# A nanobody against a DUF2283 domain-containing protein

Target, a DUF2283 domain-containing protein from Actinomycetota: MSLRAGPYTFNHVTYDGPSDVLYAAIASPGAAAERRPTPEAHVLRFDSRGRFAGIILVSPREQLEREGGVFISLPDGSRARVQGFDRLLGDTNEY

Starting nanobody, numbered sequentially along its chain, as the target is: DVQLVESGGGLVQPGGSLRLSCAASESLSKLKHLAWYRQGPGEQRELVAVILGDGITFYADSVKGRFTISRDNAKNMVYLLMSNLRPEDTAVYYCNRSSSGPWGQGTQVTVSS

The two are predicted to dock like this:
């Protein structure tokens, strides 16, 4: 399962349902050298070379229910809708 | 629904400290995350700090090393300890679970130069 936001595709996705936290990486899960929170209370992750490496979505199910979508401010400051999360919920929620 | 009430603001000198409080109407063990935001005069509201249900924290670059977010589930409280305050920290501070609101009254912090 992958997620998309703006020009980025996150191919390594882990969702912890009990905590409602989603970890998504572009290339591979790895130790982030830097983490930067966004206005939506999510987190951008950067590798040791300063390259954008992934995101942490904080309470994305709650955001989806309250706001009708999961949104995140990307490194360039643009706000994007995260695509693919509602499909992931459909796969884990049986109705 | 959950109501969040901010308190603890005030007037402080540069270099001073304040602790803000956010009282929750529900048990914090049921809430997953909380965050502090602030809005200065004529500015857009900005995220300051986030604390997850498991206690992991994240901070805006502008406050790293100076501010500490913490939670006390037994008291249904989330705190923001602000140290080494600067005039640019002057703002109304809000706690929330969402960037889209609704927003409480907030608590005013004024750092006078």
């Amino acid at each position: 399962m992958s997620l998309r936001a703006g020009p980025y595709t996150f191919n390594h996705v882990t969702y912890d349902g009990p905590s409602d936290v989603l970890y998504a990486a572009i290339a591979s899960p790895g130790a982030a050298a830097e983490r930067r929170p966004t206005p939506e209370a999510h987190v951008l992750r950067f590798d040791s070379r300063g390259r954008f490496a992934g995101i942490i979505l904080v309470s994305p199910r709650e955001q989806l229910e309250r706001e009708g979508g999961v949104f995140i401010s990307l490194p360039d400051g643009s706000r994007a809708r995260v695509q693919g999360f509602d499909r992931l919920l459909g796969d884990t929620n049986e109705y | 629904d959950v109501q969040l009430v901010e308190s603890g603001g005030g007037l402080v000198q540069p270099g001073g400290s304040l602790r803000l409080s956010c009282a929750a109407s529900e048990s914090l063990s049921k809430l997953k995350h909380l965050a502090w935001y602030r809005q200065g005069p004529g500015e857009q509201r900005e995220l300051v700090a986030v604390i997850l249900g498991d206690g992991i924290t994240f901070y805006a670059d502008s406050v790293k090393g100076r501010f500490t977010i913490s939670r006390d589930n037994a008291k249904n409280m989330v705190y923001l300890l602000m140290s080494n305050l600067r005039p640019e920290d002057t703002a109304v501070y809000y706690c929330n679970r969402s960037s889209s609101g609704p927003w409480g009254q907030g608590t005013q912090v004024t750092v006078s130069s």

Every structure and every effect on binding described here is computed: presumably a reasonable guess from a structure prediction model, not a measured result.

## Step 1: I56E

Would you please tell me where the I56E variant stands relative to the starting design in terms of binding the target?

Prediction: Ahead of the reference. The change is carried forward, and this variant becomes the running best. Position 56 is in CDR2, where the binder's Ile56 has no steady contact with the target. Glu56 comes lightly against the target's Tyr23 and Arg35, and the binder's Asp61 gains a salt bridge with the target's Arg36. A likely reason is charge: an acidic side chain suits a surface that presents arginines.

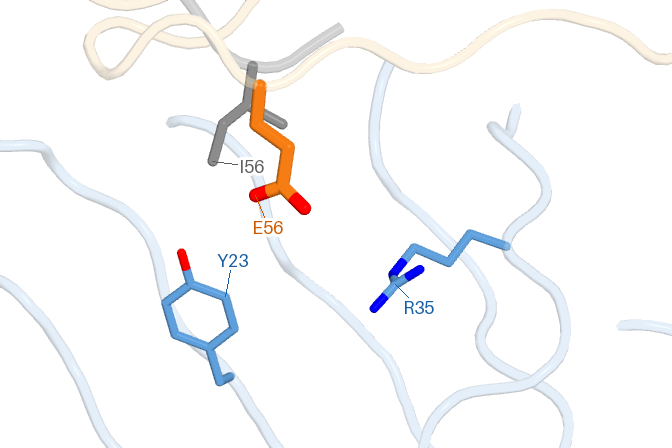
Close-up of I56E, with the old side chain in gray, the new one in orange and the target's Tyr23 and Arg35 in blue. Only one of the repeated predictions is pictured each time, with dashes for its possible hydrogen bonds; the text goes by what most predictions agree on, which may be fewer bonds.

## Step 2: F58W/Y59R/S99R/S100T

What's the effect of F58W/Y59R/S99R/S100T on binding to the target?

Prediction: Negative, and strongly so. The running best stays as it is. Two changes are in CDR2 and two in CDR3. In the running best, the binder's Phe58 lies against the target's Arg35, Pro37, Val43 and Ile56, Ser100 hydrogen-bonds to Glu67, and Tyr59 and Ser99 make only light contacts. The model finds no dependable placement for the variant, so there are no new contacts to compare. With four changes made together, the loss can't be assigned to any one of them.

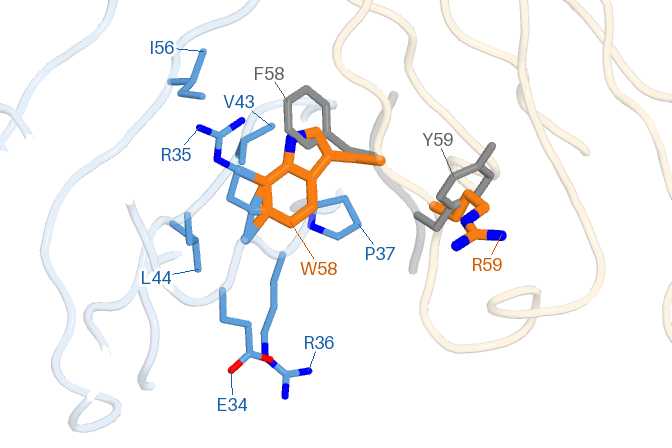
Close-up of F58W and Y59R, with the target's Glu34, Arg35, Arg36, Pro37, Val43, Leu44 and Ile56.

## Step 3: S99T

Is the S99T variant worth pursuing for binding?

Prediction: Not for binding; it's about the same as the running best, which stays in place. Position 99 is in CDR3. The binder's Ser99 lightly meets the target's Pro39 and Glu40, while Thr99 settles more firmly against Pro39. Threonine keeps the hydroxyl and adds one methyl group, so the modest effect is probably a matter of how small the change is.

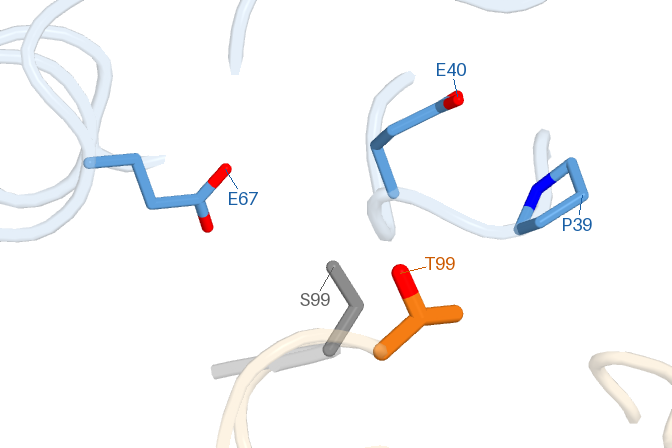
Close-up of S99T, with the target's Pro39, Glu40 and Glu67.

## Step 4: H33E

I'd be much obliged if you could tell me whether H33E improves the affinity of this binder for the target.

Prediction: No, affinity drops, and by a large amount. The change is not kept. The binder's His33, in CDR1, rests against the target's Val58 and hydrogen-bonds to Ser59. The model can't place the glutamate variant reliably, so its contacts are unknown. One plausible reason is that a negative charge is poorly suited to a spot beside a nonpolar valine.

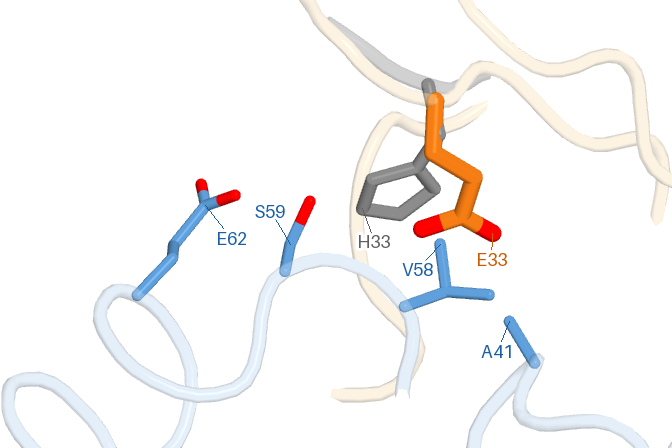
Close-up of H33E, the variant laid onto the earlier design's pose, with the target's Ala41, Val58, Ser59 and Glu62.

## Step 5: S98A

Where does the S98A variant stand relative to the running best in terms of binding the target?

Prediction: Ahead of the reference. S98A joins I56E in the new running best. The binder's Ser98, in CDR3, lightly touches the target's Arg66 and Glu67; Ala98 instead lies lightly near Glu40, Ala41 and Val58. Elsewhere, the binder's His33 swaps its hydrogen bond to Ser59 for one to the backbone of Ser19 and gains contact with Val21, while Asp61 loses its salt bridge with Arg36. The gain may come from a small nonpolar side chain suiting the neighborhood of Ala41 and Val58.

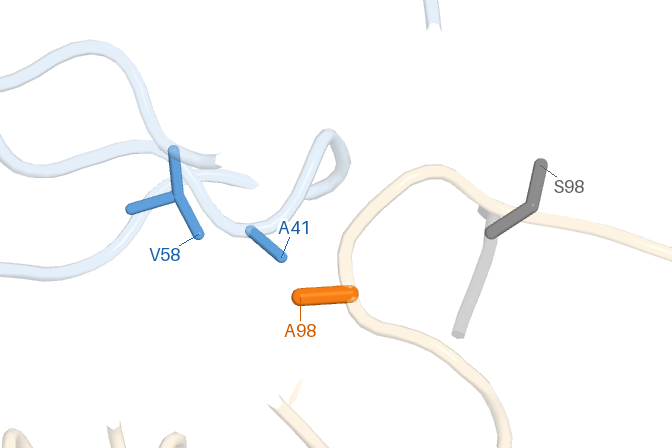
Close-up of S98A, the old binder laid onto the new pose, with the target's Ala41 and Val58.

## Step 6: S29F/K32H/H33N/S99D

What's the effect of S29F/K32H/H33N/S99D on binding to the target?

Prediction: Positive. All four changes are carried forward into a new running best. Three are in CDR1. Phe29, like Ser29 before it, has no steady contact. His32 hydrogen-bonds to the backbone of the target's Ser19, where Lys32 used that of Pro18. Asn33 keeps the bond to the Ser19 backbone and the contact with Val58, gives up Val21, and adds a hydrogen bond to Ser59.

In CDR3, Ser99 hydrogen-bonds to Glu62. Asp99 instead forms a salt bridge with the target's Arg79 and touches Pro39 and Glu40, though it sits near the like charges of Glu40 and Glu67. The new salt bridge and the fuller bonding at Asn33 may both help, but the changes came together and their shares are unknown.

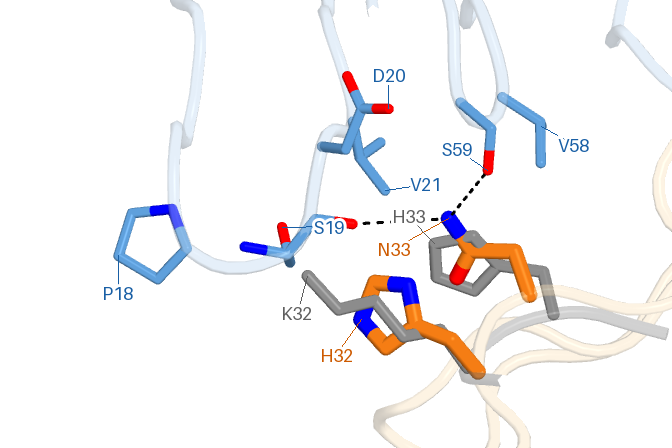
Close-up of H33N and K32H, with the target's Pro18, Ser19, Asp20, Val21, Val58 and Ser59.

## Step 7: Y59V

Is the Y59V variant worth pursuing for binding?

Prediction: Not for binding; it's about level with the running best, which stays unchanged. The binder's Tyr59, in CDR2, only grazes the target's Pro37, and Val59 does the same. The binder's Val50 picks up a contact with the target's Val58, with no clear benefit. A side chain that touches so little probably has little to lose.

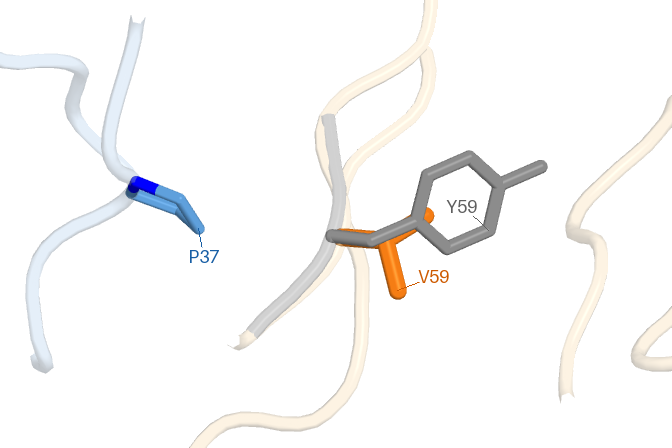
Close-up of Y59V, with the target's Pro37.

## Step 8: F58L/R97L/A98G/S100A

I'd be much obliged if you could tell me whether F58L/R97L/A98G/S100A improves the affinity of this binder for the target.

Prediction: No, affinity drops sharply. None of the four is kept. In CDR2, Leu58 holds on to the target's Arg35 and Val43 but loses Pro37 and Ile56, which Phe58 reaches. In CDR3, Leu97 still touches Glu62 without the salt bridge that Arg97 makes, Gly98 has only light contacts, and Ala100 loses the side-chain hydrogen bond to Glu67, although its backbone now bonds to Arg66. Away from the changes, His32 loses its bond to the Ser19 backbone and Leu52 its contact with Val21. Lost aromatic surface and lost polar bonds could both contribute; the step doesn't separate them.

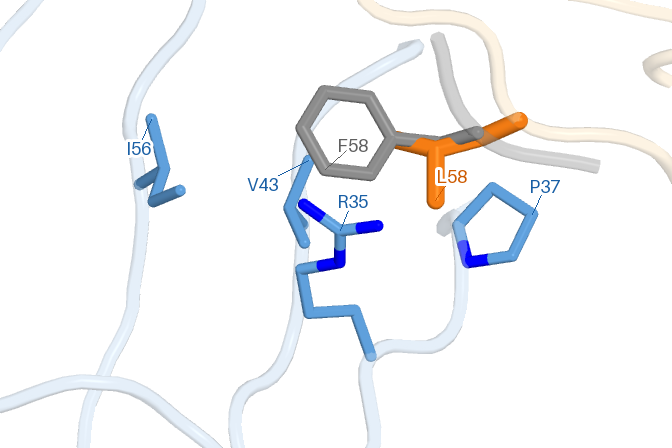
Close-up of F58L, with the target's Arg35, Pro37, Val43 and Ile56.

## Step 9: N33F

Would you please tell me where the N33F variant stands relative to the running best in terms of binding the target?

Prediction: Far behind the reference, which stays in place. The binder's Asn33 hydrogen-bonds to the target's Ser59 and to the backbone of Ser19, and lies against Val58. The model gives no trustworthy position for the phenylalanine variant. A phenylalanine side chain is larger and can't make asparagine's hydrogen bonds, which probably accounts for at least part of the loss.

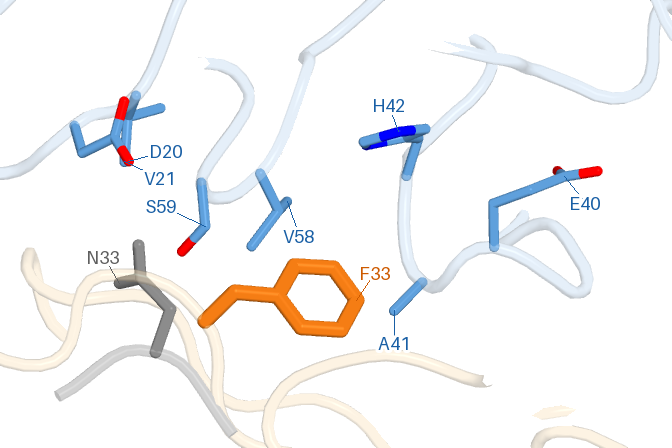
Close-up of N33F, the variant laid onto the earlier design's pose, with the target's Asp20, Val21, Glu40, Ala41, His42, Val58 and Ser59.

## Step 10: F58D

What's the effect of F58D on binding to the target?

Prediction: Negative, by a wide margin. The running best keeps Phe58. Asp58 still touches the target's Arg35, Pro37 and Val43 and even gains a salt bridge with Arg35, but it loses Ile56. Nearby, the binder's Val50 loses Ala41 and Leu52 loses Val21. The new salt bridge evidently doesn't compensate in the model, perhaps because a small charged group replaces a broad aromatic one among nonpolar residues.

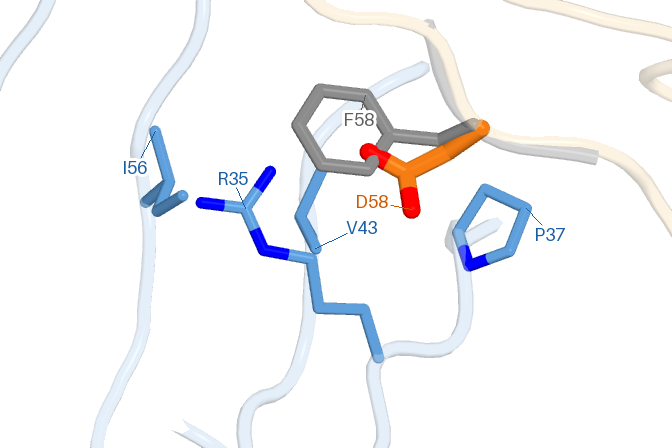
Close-up of F58D, with the target's Arg35, Pro37, Val43 and Ile56.

## Step 11: S100D

Is the S100D variant worth pursuing for binding?

Prediction: No, it binds much worse. The change is dropped. The binder's Ser100, in CDR3, hydrogen-bonds to the target's Glu67. Asp100 stays against Glu67 but loses that bond, and His32 loses its bond to the Ser19 backbone. Asp99 also moves out of range of Glu40's like charge, which doesn't rescue the variant. The likely reason is repulsion, since two acidic side chains now face each other.

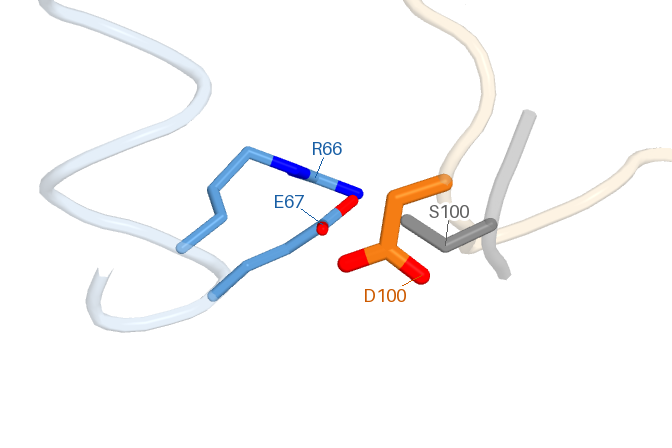
Close-up of S100D, with the target's Arg66 and Glu67.

## Step 12: F58Q

I'd be much obliged if you could tell me whether F58Q improves the affinity of this binder for the target.

Prediction: No, affinity drops, again by a lot. Phe58 stays in the running best. Gln58 keeps the target's Arg35 and Val43 but loses Pro37 and Ile56. The binder's His32 also loses its bond to the Ser19 backbone, and Leu52 its contact with Val21. Glutamine is uncharged but polar, and it probably can't replace the nonpolar surface of phenylalanine.

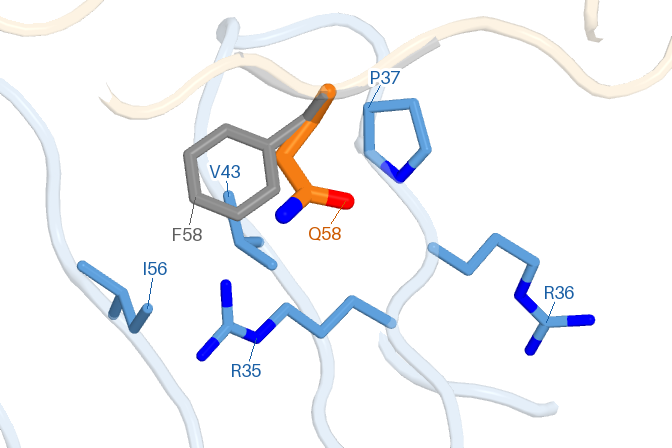
Close-up of F58Q, with the target's Arg35, Arg36, Pro37, Val43 and Ile56.

## Step 13: N33F/R97K/A98S/S100D

Where does the N33F/R97K/A98S/S100D variant stand relative to the running best in terms of binding the target?

Prediction: Far behind the reference, which doesn't change. The model can't settle on a placement, so only the old contacts can be described: Asn33 bonds to Ser59 and the Ser19 backbone, Arg97 forms a salt bridge with the target's Glu62, Ala98 makes light contacts, and Ser100 bonds to Glu67. N33F and S100D are each predicted to be strongly harmful alone, so either could be enough to explain the drop. What R97K and A98S add can't be told from this step.

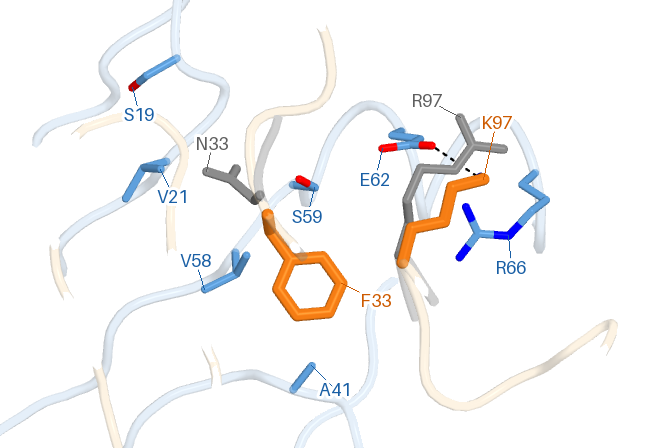
Close-up of N33F and R97K, with the target's Ser19, Val21, Ala41, Val58, Ser59, Glu62 and Arg66.

## Step 14: S100H

What's the effect of S100H on binding to the target?

Prediction: Neutral, or close to it. The running best keeps Ser100. His100 retains the hydrogen bond to the target's Glu67 and lies more fully against it. Keeping that bond, without adding a negative charge, is probably why the larger side chain is tolerated.

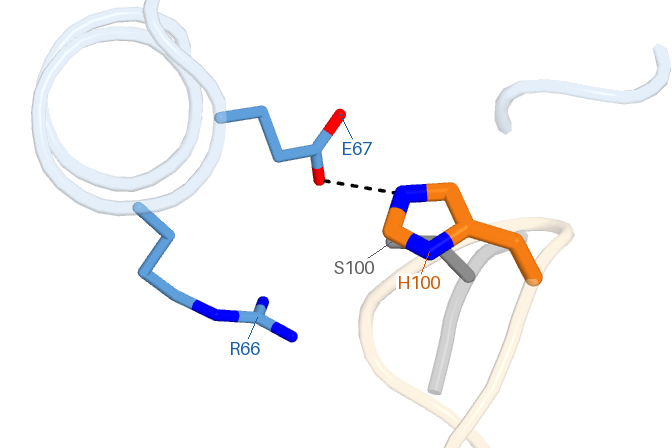
Close-up of S100H, with the target's Arg66 and Glu67.

## Step 15: F58E

Is the F58E variant worth pursuing for binding?

Prediction: No, it binds far worse. The change is not kept. Glu58 gains a salt bridge with the target's Arg35 and still touches Val43, but it loses Pro37 and Ile56. As a likely reason, one favorable charge pair doesn't make up for the nonpolar contact that phenylalanine provides.

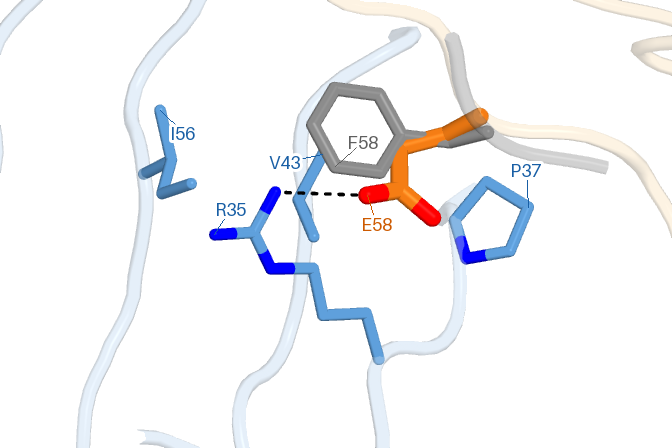
Close-up of F58E, with the target's Arg35, Pro37, Val43 and Ile56.

## Step 16: P102I

I'd be much obliged if you could tell me whether P102I improves the affinity of this binder for the target.

Prediction: No, affinity drops, though less drastically than in the worst cases. Pro102 stays. It sits at the end of CDR3 and only skims the target's Arg66; Ile102 has no steady contact. The larger differences are elsewhere: His32 loses both its bond and its contact at Ser19, and Arg97 no longer lies against Glu62, while the backbone of Asp99 gains a bond to Arg66. Proline is unusually rigid, so replacing it may loosen the loop, but the contacts don't prove this.

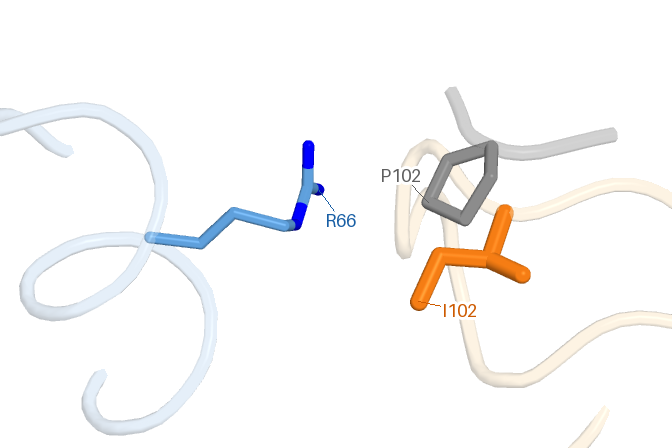
Close-up of P102I, with the target's Arg66.

## Step 17: V50W

Where does the V50W variant stand relative to the running best in terms of binding the target?

Prediction: Far behind the reference, which remains as it was. The binder's Val50, in CDR2, lies against the target's Ala41. No reliable placement emerges for the tryptophan variant, so its contacts can't be read. Size is the probable problem: tryptophan is much bulkier than valine.

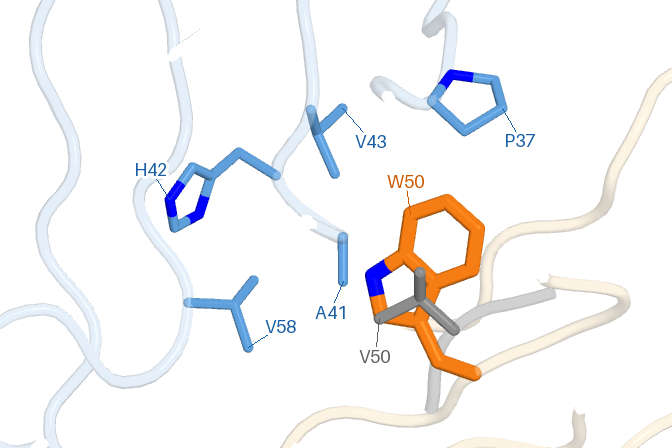
Close-up of V50W, with the target's Pro37, Ala41, His42, Val43 and Val58.

## Step 18: N33Q

What's the effect of N33Q on binding to the target?

Prediction: Negative, and strongly. Asn33 is retained. Gln33 keeps the target's Val58 and the hydrogen bond to Ser59 but loses the bond to the Ser19 backbone. Other binder residues lose contacts too: Leu47 with Ala41, Leu52 with Val21, and Phe58 with Ile56. Glutamine has the same amide group on a longer side chain, so the extra length is the likely cause.

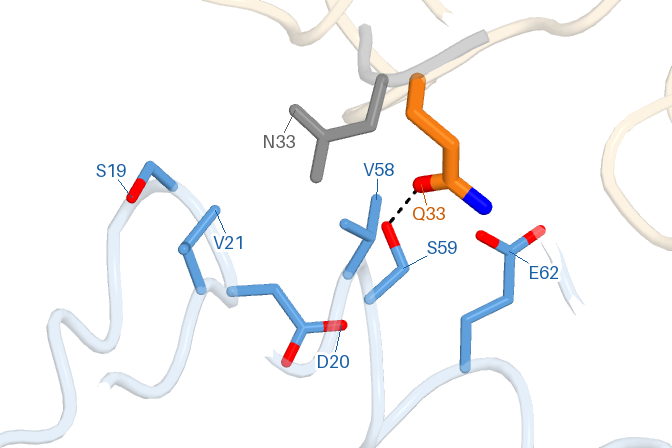
Close-up of N33Q, with the target's Ser19, Asp20, Val21, Val58, Ser59 and Glu62.

## The best design

The overall best is the variant from step 6, which combines I56E, S98A and S29F/K32H/H33N/S99D. It is predicted to bind far better than the starting design.

Final nanobody: DVQLVESGGGLVQPGGSLRLSCAASESLFKLHNLAWYRQGPGEQRELVAVILGDGETFYADSVKGRFTISRDNAKNMVYLLMSNLRPEDTAVYYCNRADSGPWGQGTQVTVSS

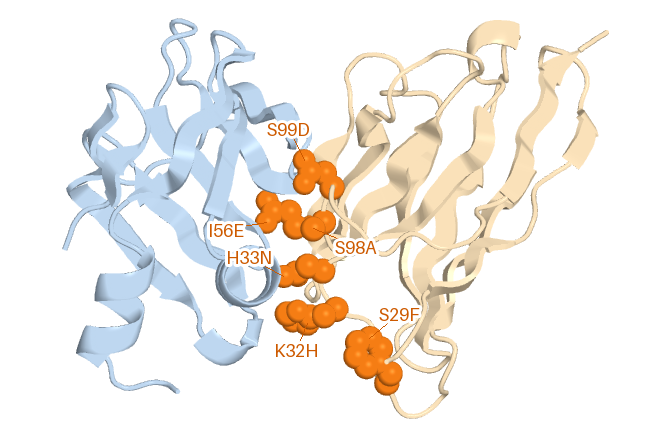
The whole final complex, with the target in pale blue, the binder in pale orange and the side chains that differ from the start as orange spheres.

## What does this target want from a binder?

The predictions favor a nonpolar, aromatic side chain at position 58, set among the target's Arg35, Pro37, Val43 and Ile56. Asp, Glu and Gln are each predicted to be far worse there, even when a salt bridge with Arg35 forms. Leu and Trp appear only in combinations that fail, so they remain uncertain.

Position 33 favors a compact polar residue that can bond near Ser19 and Ser59. Asn is in the best design and His serves in earlier ones, while Glu, Phe and Gln are all predicted to cost a great deal. At position 50, valine suits the space by Ala41, and tryptophan is predicted to be too much.

In CDR3, position 100 favors a side chain that hydrogen-bonds to Glu67: Ser and His are about equal, and Asp is strongly disfavored. Ala is preferred to Ser at 98, and Pro to Ile at 102. Arg97 pairs with Glu62, but its replacements were tried only alongside other changes. Asp99 pairs with Arg79, and its benefit is likewise not isolated.

Acidic residues are favored where they meet the target's arginines without displacing a nonpolar contact, as Glu56 does beside Arg35. Position 59 matters less, since Val does about as well as Tyr. What to avoid, on these predictions, is negative charge facing Glu67, charged or polar groups in place of Phe58, and extra bulk at positions 33 and 50.